Scientist: The target is a bacterial Stage 0 sporulation protein A homolog: MYRVLIAEDEDIIRKGIAYTMDWVSMGCTIVGEAANGKEGIDKIKELEPDIVLADIMMPLMDGIEMIRTGNDIADFKSIIMTSYADFEYAKQAIDMGVSAYLMKPVDEDELKKNIQKVTTEIEKERQLKQISEKNTVYIKTDNVNDYVQHIIDATKENYADKISIESFSEELGVSASYLSRKFKESTGATYLDFLNKYRVQQAIKLLETGKYKIYQVSDMTGFTDYKHFNTVFKRYTGSAPSDFLN

The starting minibinder is: MTPELEALYEEIVRVARELKERAKSMSPDRRRRLEFIADLIVRLAPYAGVEMRREMIEYLRSF

Folding the sequences together gives this model.
Amino acid sequence: MYRVLIAEDEDIIRKGIAYTMDWVSMGCTIVGEAANGKEGIDKIKELEPDIVLADIMMPLMDGIEMIRTGNDIADFKSIIMTSYADFEYAKQAIDMGVSAYLMKPVDEDELKKNIQKVTTEIEKERQLKQISEKNTVYIKTDNVNDYVQHIIDATKENYADKISIESFSEELGVSASYLSRKFKESTGATYLDFLNKYRVQQAIKLLETGKYKIYQVSDMTGFTDYKHFNTVFKRYTGSAPSDFLN
Amino acid sequence: MTPELEALYEEIVRVARELKERAKSMSPDRRRRLEFIADLIVRLAPYAGVEMRREMIEYLRSF
Repeated sequence: MYRVLIAEDEDIIRKGIAYTMDWVSMGCTIVGEAANGKEGIDKIKELEPDIVLADIMMPLMDGIEMIRTGNDIADFKSIIMTSYADFEYAKQAIDMGVSAYLMKPVDEDELKKNIQKVTTEIEKERQLKQISEKNTVYIKTDNVNDYVQHIIDATKENYADKISIESFSEELGVSASYLSRKFKESTGATYLDFLNKYRVQQAIKLLETGKYKIYQVSDMTGFTDYKHFNTVFKRYTGSAPSDFLN
Repeated sequence: MTPELEALYEEIVRVARELKERAKSMSPDRRRRLEFIADLIVRLAPYAGVEMRREMIEYLRSF
């Protein structure tokens, strides 16, 4: 159930929205109400809602300022309700990343449609975060051989370049067989497996920025072609790179 | 409604539609954001006077 805070200064309107709309059918529950922006900030901090439904015009602190301040202290999606059509407020709402902007009186079907868009956004972000955390590379550092530590450090710096156990063998003056065995003994994974996981981890971070196309991320993370990148990415994450685009 | 207001509204709708058409070739997140902006500005346009409608057109074109 998604947790919703309603910030609206008019009691009749606030209670009408909270108690007459079918929040359960939307997959939501009302966890709190606020009559002004200052109370809204306190409730955001206390309740940590998933969604804040806010009027713009409220006493003490308006809904724009409430959401802006609240986003500094908590992670939530926001929907603005207003009877006030103002282009400057609309631009501020867009700049803050508000998920929906509704004119009062709010129709239940319109609210439901926008809540579904917001919950889809929340689920996408949660899914990406879960995959990112699952694919975080963790290295056993107790009792790590000096050559293996060098390889790990160099890989973190140069993963986008052409690097391999063979290139480290040449650099360090030891056999590739020795390095491969010691790397697996020390880390629990083959070097190629470690490198691919590290590249995928970096690719997820780049995709989440929304700044790059998939083929750019492939190049930036050291994969030689897009088809290979897509195959490796799906093998380690279970999802295609396109599922991580913003 | 004056002929000027009507003409500016029609221009806002046209520019918003063009923005949404360009957005179809963008990433899913970028597309959703531009469609939200376009739809919101079109919904606000009937409440705006001549100068504000001109500002709305320039704003839509900035994307």

All binding verdicts rest on predicted interfaces, so structures and outcomes alike are computed, not measured.

Would E55W+Y59W strengthen how the binder grips the target?

Colleague: No, the predicted grip is far weaker. In the binder's third helix, Y59 lies against target F87, K91 and I94, while E55 sits near the like-charged target E88. With both tryptophans, the binder has no reliable placement. Their bulk may outweigh any relief from repulsion. The starting design remains the reference.

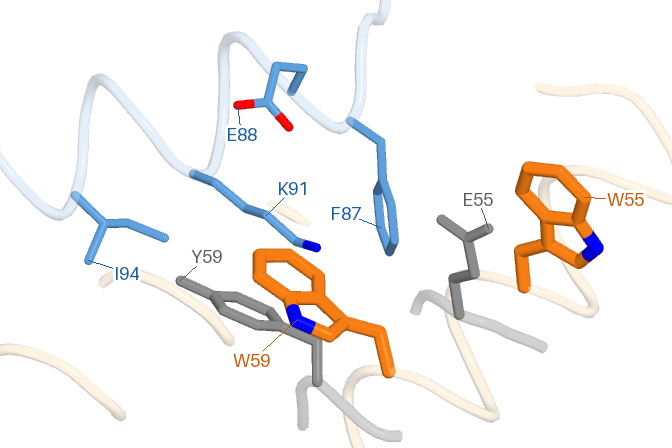
E55W+Y59W beside target F87, E88, K91 and I94, with old side chains gray, new ones orange and target residues blue. In every panel, a dashed line is a polar contact in that particular model; the text counts only contacts that most of the models share.

Scientist: Would D29R+Y59V likely compromise the binder's hold?

Colleague: Yes, the prediction is a severe loss, with no trustworthy pose. Binder D29, in the second helix, has no steady partner to lose. That casts suspicion on Y59V, since a short, branched valine probably cannot cover the surface that tyrosine does, but the changes are not separated.

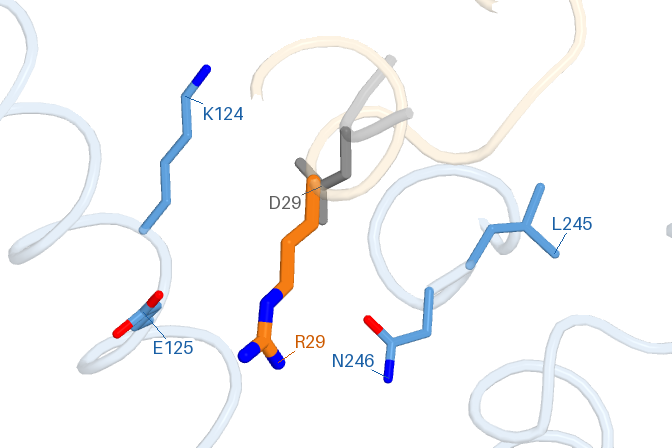
D29R with target K124, E125, L245 and N246.

Scientist: What is your verdict on D29R+L40F: a help, a hindrance, or neither?

Colleague: Neither, really, as modelled. Binder R29 reaches target N246. In the second helix, F40 keeps leucine's contacts with target A90, I94 and Y101 and adds I80. Elsewhere, binder S27 meets target L245, and a hydrogen bond to target Y101 is gained from binder D39 but lost from R43. The extra contacts bring no clear advantage, so the reference stays.

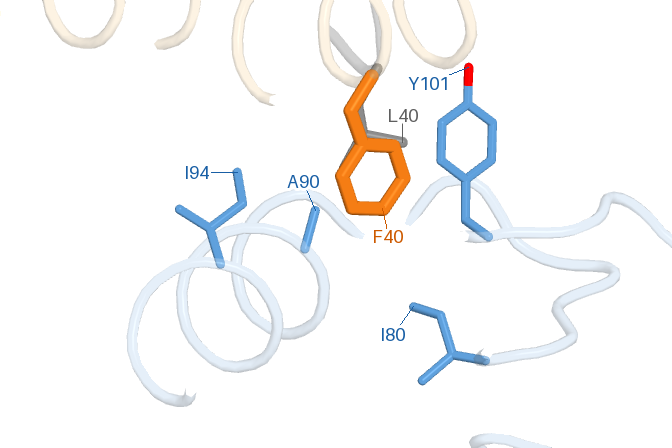
L40F among target I80, A90, I94 and Y101.

Scientist: Does the L40V+Y59Q variant bind less or more avidly than the reference?

Colleague: Much less avidly, by prediction. Binder L40 and Y59 both touch target I94, from different helices. Valine shortens one side chain and glutamine replaces the other's ring with a polar amide. Together they plausibly remove too much hydrophobic contact, and the variant's position becomes uncertain.

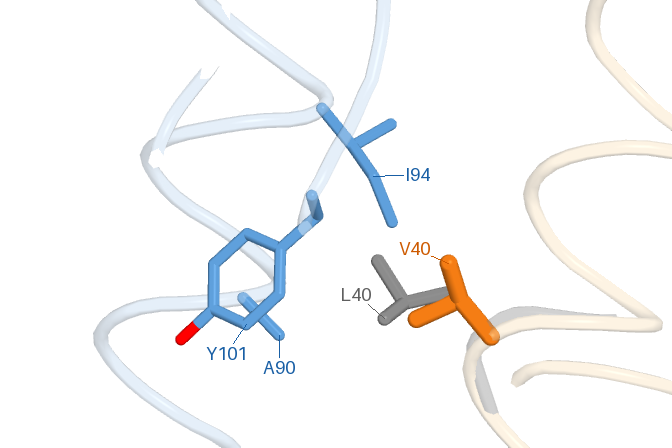
L40V, laid onto the earlier design's pose, with target A90, I94 and Y101.

Scientist: Does the I37Y+R43F variant still hold onto the target as well as before?

Colleague: No, it is expected to hold on less well. In the binder's second helix, I37 rests on target I94, while R43 hydrogen-bonds to the backbone of target Y101 and forms a salt bridge with E110. Phenylalanine can do neither, and tyrosine may crowd isoleucine's place. Without a dependable pose, that remains inference.

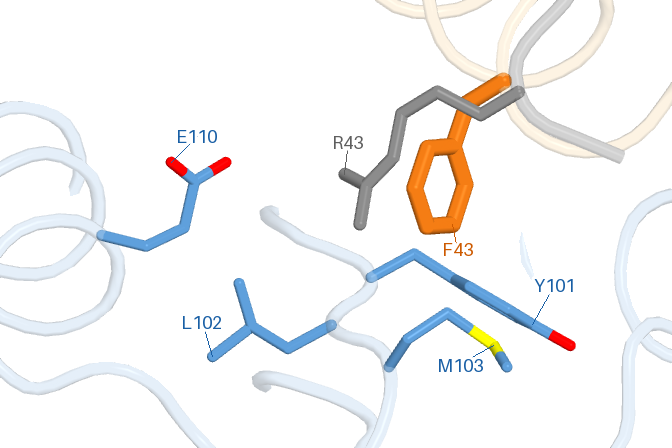
R43F near target Y101, L102, M103 and E110.

Scientist: Is the R30E+M52T variant predicted to be the better binder here?

Colleague: Yes, predicted far better, and it becomes the reference. The contacts at these positions do not explain why. Binder residue 30, early in the second helix, has no steady partner either way, and residue 52, in the third, touches target F87 as methionine or threonine. The charge reversal might ease repulsion in an arginine-rich stretch of the binder, but neither change can be credited alone.

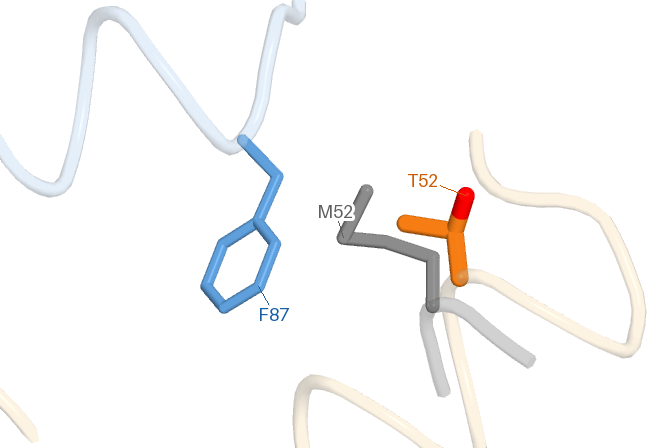
M52T beside target F87.

Scientist: Would R32T+Y59W strengthen the grip of this new reference?

Colleague: No, it weakens the modelled grip. Binder R32, in the second helix, now has a salt bridge to target E121, which threonine gives up without replacement. Binder W59 meets the same target residues as tyrosine: F87, K91 and I94. Either the lost charge pair or a poorer fit of the larger ring could be responsible.

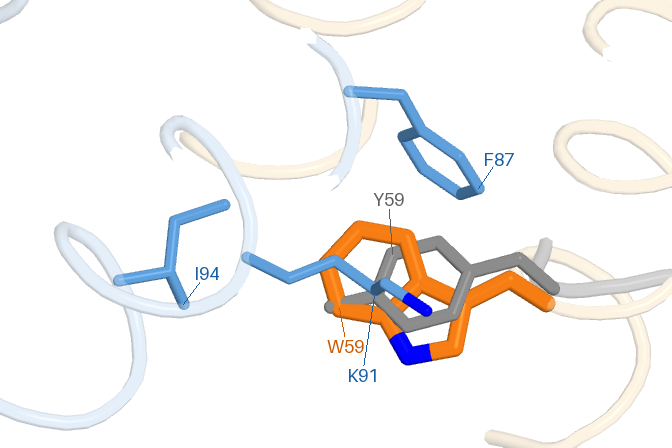
Y59W against target F87, K91 and I94.

Scientist: Would D29H+F36M likely compromise the hold?

Colleague: Yes, the computed hold is weaker. Binder H29 preserves aspartate's contact and backbone hydrogen bond with target G210. The clearer difference is midway along the second helix, where F36 sits against target V98, S99 and A100, whereas methionine only grazes I94, V98 and S99. A flat ring probably covers this stretch better than a flexible chain.

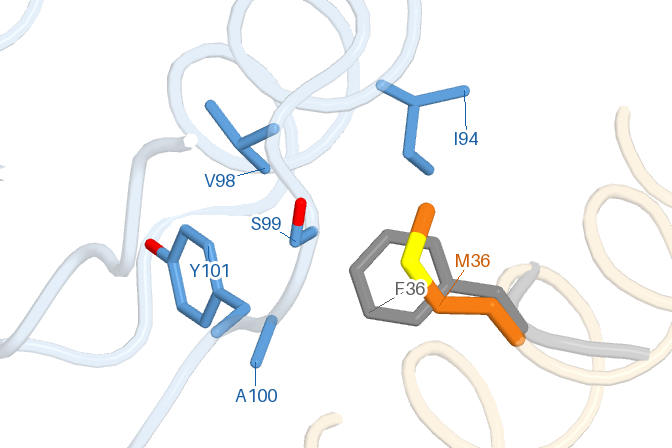
F36M with target I94, V98, S99, A100 and Y101.

Scientist: Is S25E+S27L a help, a hindrance, or neither for binding?

Colleague: Neither, the predictions say, so the reference is unchanged. Binder S27, in the loop after the first helix, touches target K211, and leucine extends that to Y212 and K213. Meanwhile, binder residue 25, in the first helix, loses its backbone hydrogen bond to target K213. The gain and loss may cancel.

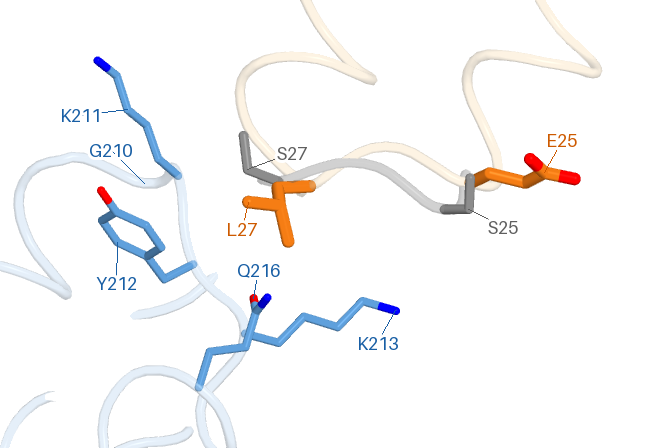
S25E+S27L near target G210, K211, Y212, K213 and Q216.

Scientist: Can you tell me whether D29G+R32D binds less or more avidly than the reference?

Colleague: More avidly, as predicted, and both changes carry forward. Binder G29 gives up some contact with target G210 but keeps the hydrogen bond between their backbones, which needs no side chain. Binder D32 trades arginine's salt bridge with target E121 for a hydrogen bond to N246. That bridge therefore seems dispensable, and the gain could come from the new bond, glycine's backbone freedom, or both.

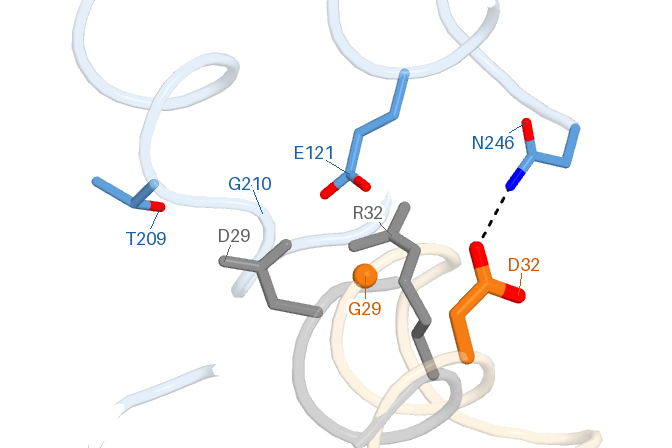
D29G+R32D with target E121, T209, G210 and N246.

Scientist: With S25E+R43M, does the binder still hold on as well?

Colleague: Yes, and even better in the prediction, making this the reference. Binder M43 exchanges arginine's hydrogen bond to the target Y101 backbone for packing against Y101 and M103, and binder L40 picks up target A90. A flexible, nonpolar side chain plausibly suits those aromatic and sulfur-containing neighbors. Binder E25 keeps the backbone bond to target K213 this time, and its charge may also contribute.

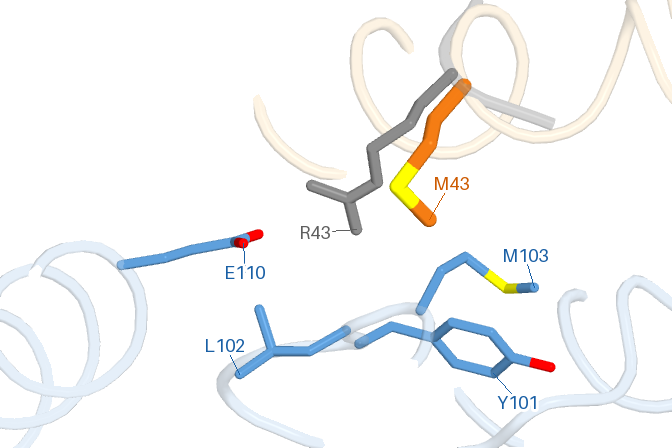
R43M beside target Y101, L102, M103 and E110.

Scientist: Is S27L+Y59M predicted to make a better binder?

Colleague: No, predicted far worse. Binder S27 now hydrogen-bonds to the backbone of target G210 and K211. Leucine has no hydroxyl for that and lies against target L207 and L245 instead, while binder E25 and G29 lose their backbone bonds. Binder M59 retains tyrosine's partners, though without a ring. S27L was tolerated in an earlier pair, so any cost here may depend on the loop's present bonding, and Y59M may share the blame.

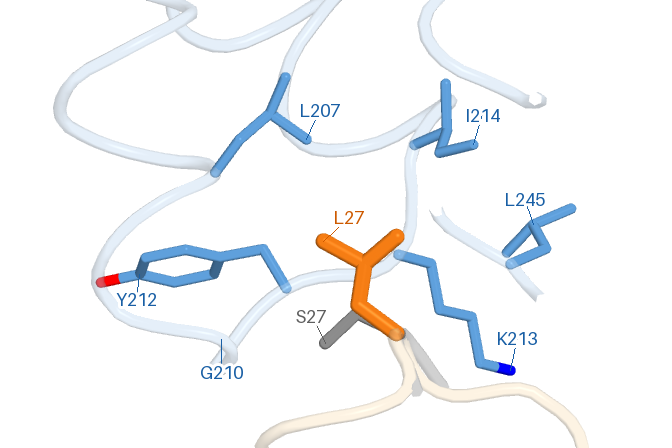
S27L, with the old binder laid onto the new pose, near target L207, G210, Y212, K213, I214 and L245.

Scientist: Would P28T+F36Y tighten the binder's grip?

Colleague: No, the expected grip is much weaker. Binder P28, at the start of the second helix, rests on target L245, whereas threonine merely brushes N246. Binder Y36 keeps target S99 and A100 but loses V98 and Y101, and binder L40 loses target A90. The added hydroxyl may displace the ring, and removing the rigid proline may loosen the start of the helix.

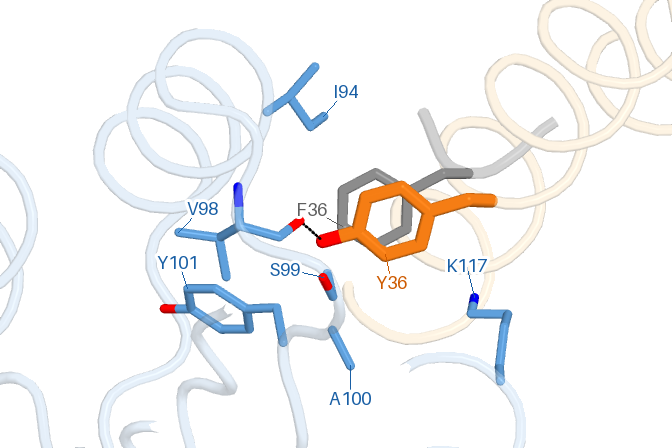
F36Y with target I94, V98, S99, A100, Y101 and K117.

Scientist: Is G29N+L44K likely to compromise the hold?

Colleague: Yes, heavily, according to the prediction. In the reference, binder G29 bonds to the target G210 backbone, and L44, late in the second helix, touches target A85. The variant cannot be placed with confidence. Lysine would bring a charge against a nonpolar spot, a plausible cost, although asparagine could also disturb the backbone at position 29.

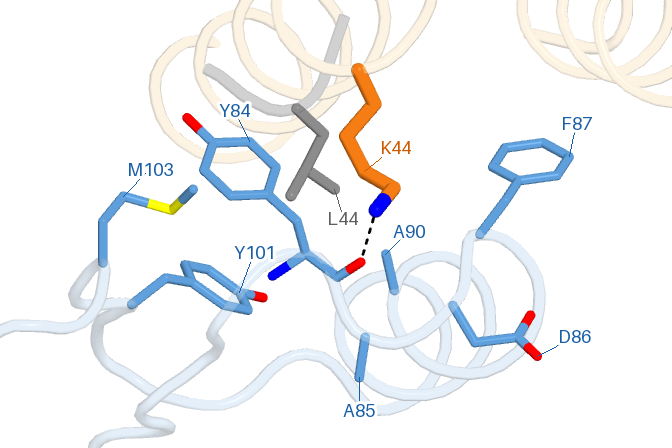
L44K among target Y84, A85, D86, F87, A90, Y101 and M103.

Scientist: And your verdict on E25Y+F36L: help, hindrance, or neither?

Colleague: A hindrance to modelled binding. Binder Y25 retains the backbone bond to target K213. Binder L36, however, only skims target V98, S99 and A100 and no longer reaches Y101. Binder Y47 gains contact with target M103, apparently too little to compensate. Hydrophobicity alone seems insufficient at position 36.

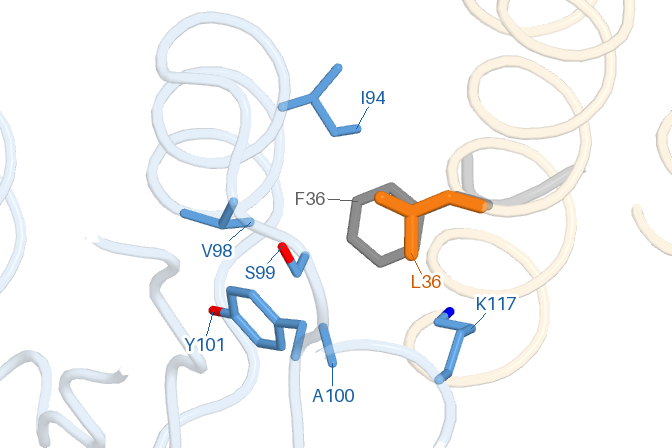
F36L near target I94, V98, S99, A100, Y101 and K117.

Scientist: Does F36N+E55D bind less or more avidly than the reference?

Colleague: Far less avidly, as computed. Binder N36 hydrogen-bonds to target K117 but abandons the ring's packing along V98 to Y101. Binder D55 still touches target F87 and no longer sits close to E88, and binder Y47 again reaches target M103. The lost aromatic surface probably outweighs these gains.

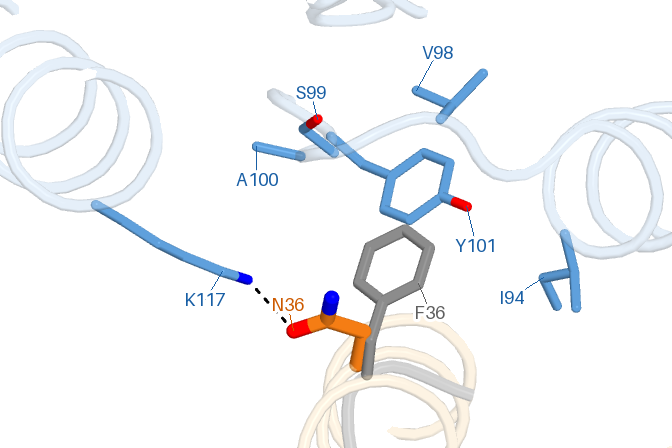
F36N with target I94, V98, S99, A100, Y101 and K117.

Scientist: Which design ranks best across these steps?

Colleague: The one carrying S25E+D29G+R30E+R32D+R43M+M52T, predicted to bind far better than the start, with a confidently modelled interface: MTPELEALYEEIVRVARELKERAKEMSPGERDRLEFIADLIVMLAPYAGVETRREMIEYLRSF

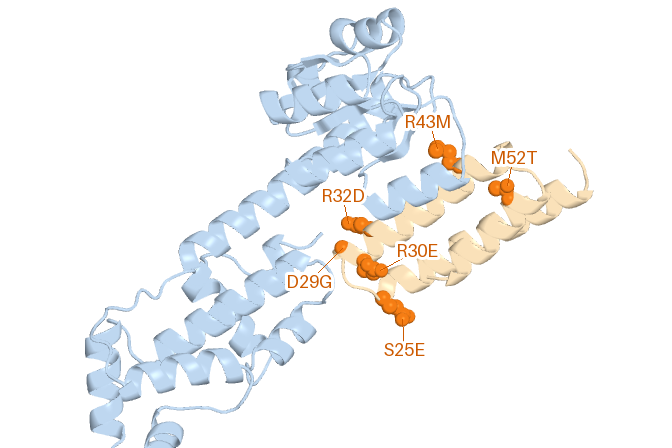
The final complex, with the target pale blue, the binder pale orange and side chains that differ from the start as orange spheres.

Scientist: What does this target want from a binder?

Colleague: The predictions favor a largely hydrophobic face built from two helices. Binder F36 covers target V98 to Y101, binder I37 and L40 meet target I94, and binder M43 lies on target Y101 and M103. Binder L44 and Y47 cover target A85, while binder I41, T52, E55, M56 and Y59 surround target F87.

They also favor a compact turn that hydrogen-bonds to the target's G210 to K213 loop, using binder S27 and the backbones of E25, G29 and E30, with P28 against target L245. Acidic residues replace arginines at binder positions 30 and 32 in the favored designs.

Because changes come in pairs, lessons about single positions are inferences. Still, every variant replacing binder F36 or Y59 is predicted to bind worse, even with another aromatic ring, so keep those two. Position 40 appears to accept a larger hydrophobic side chain. Be wary of shrinking it, enlarging I37, putting a charge at 44, or disrupting the serine and proline of the turn.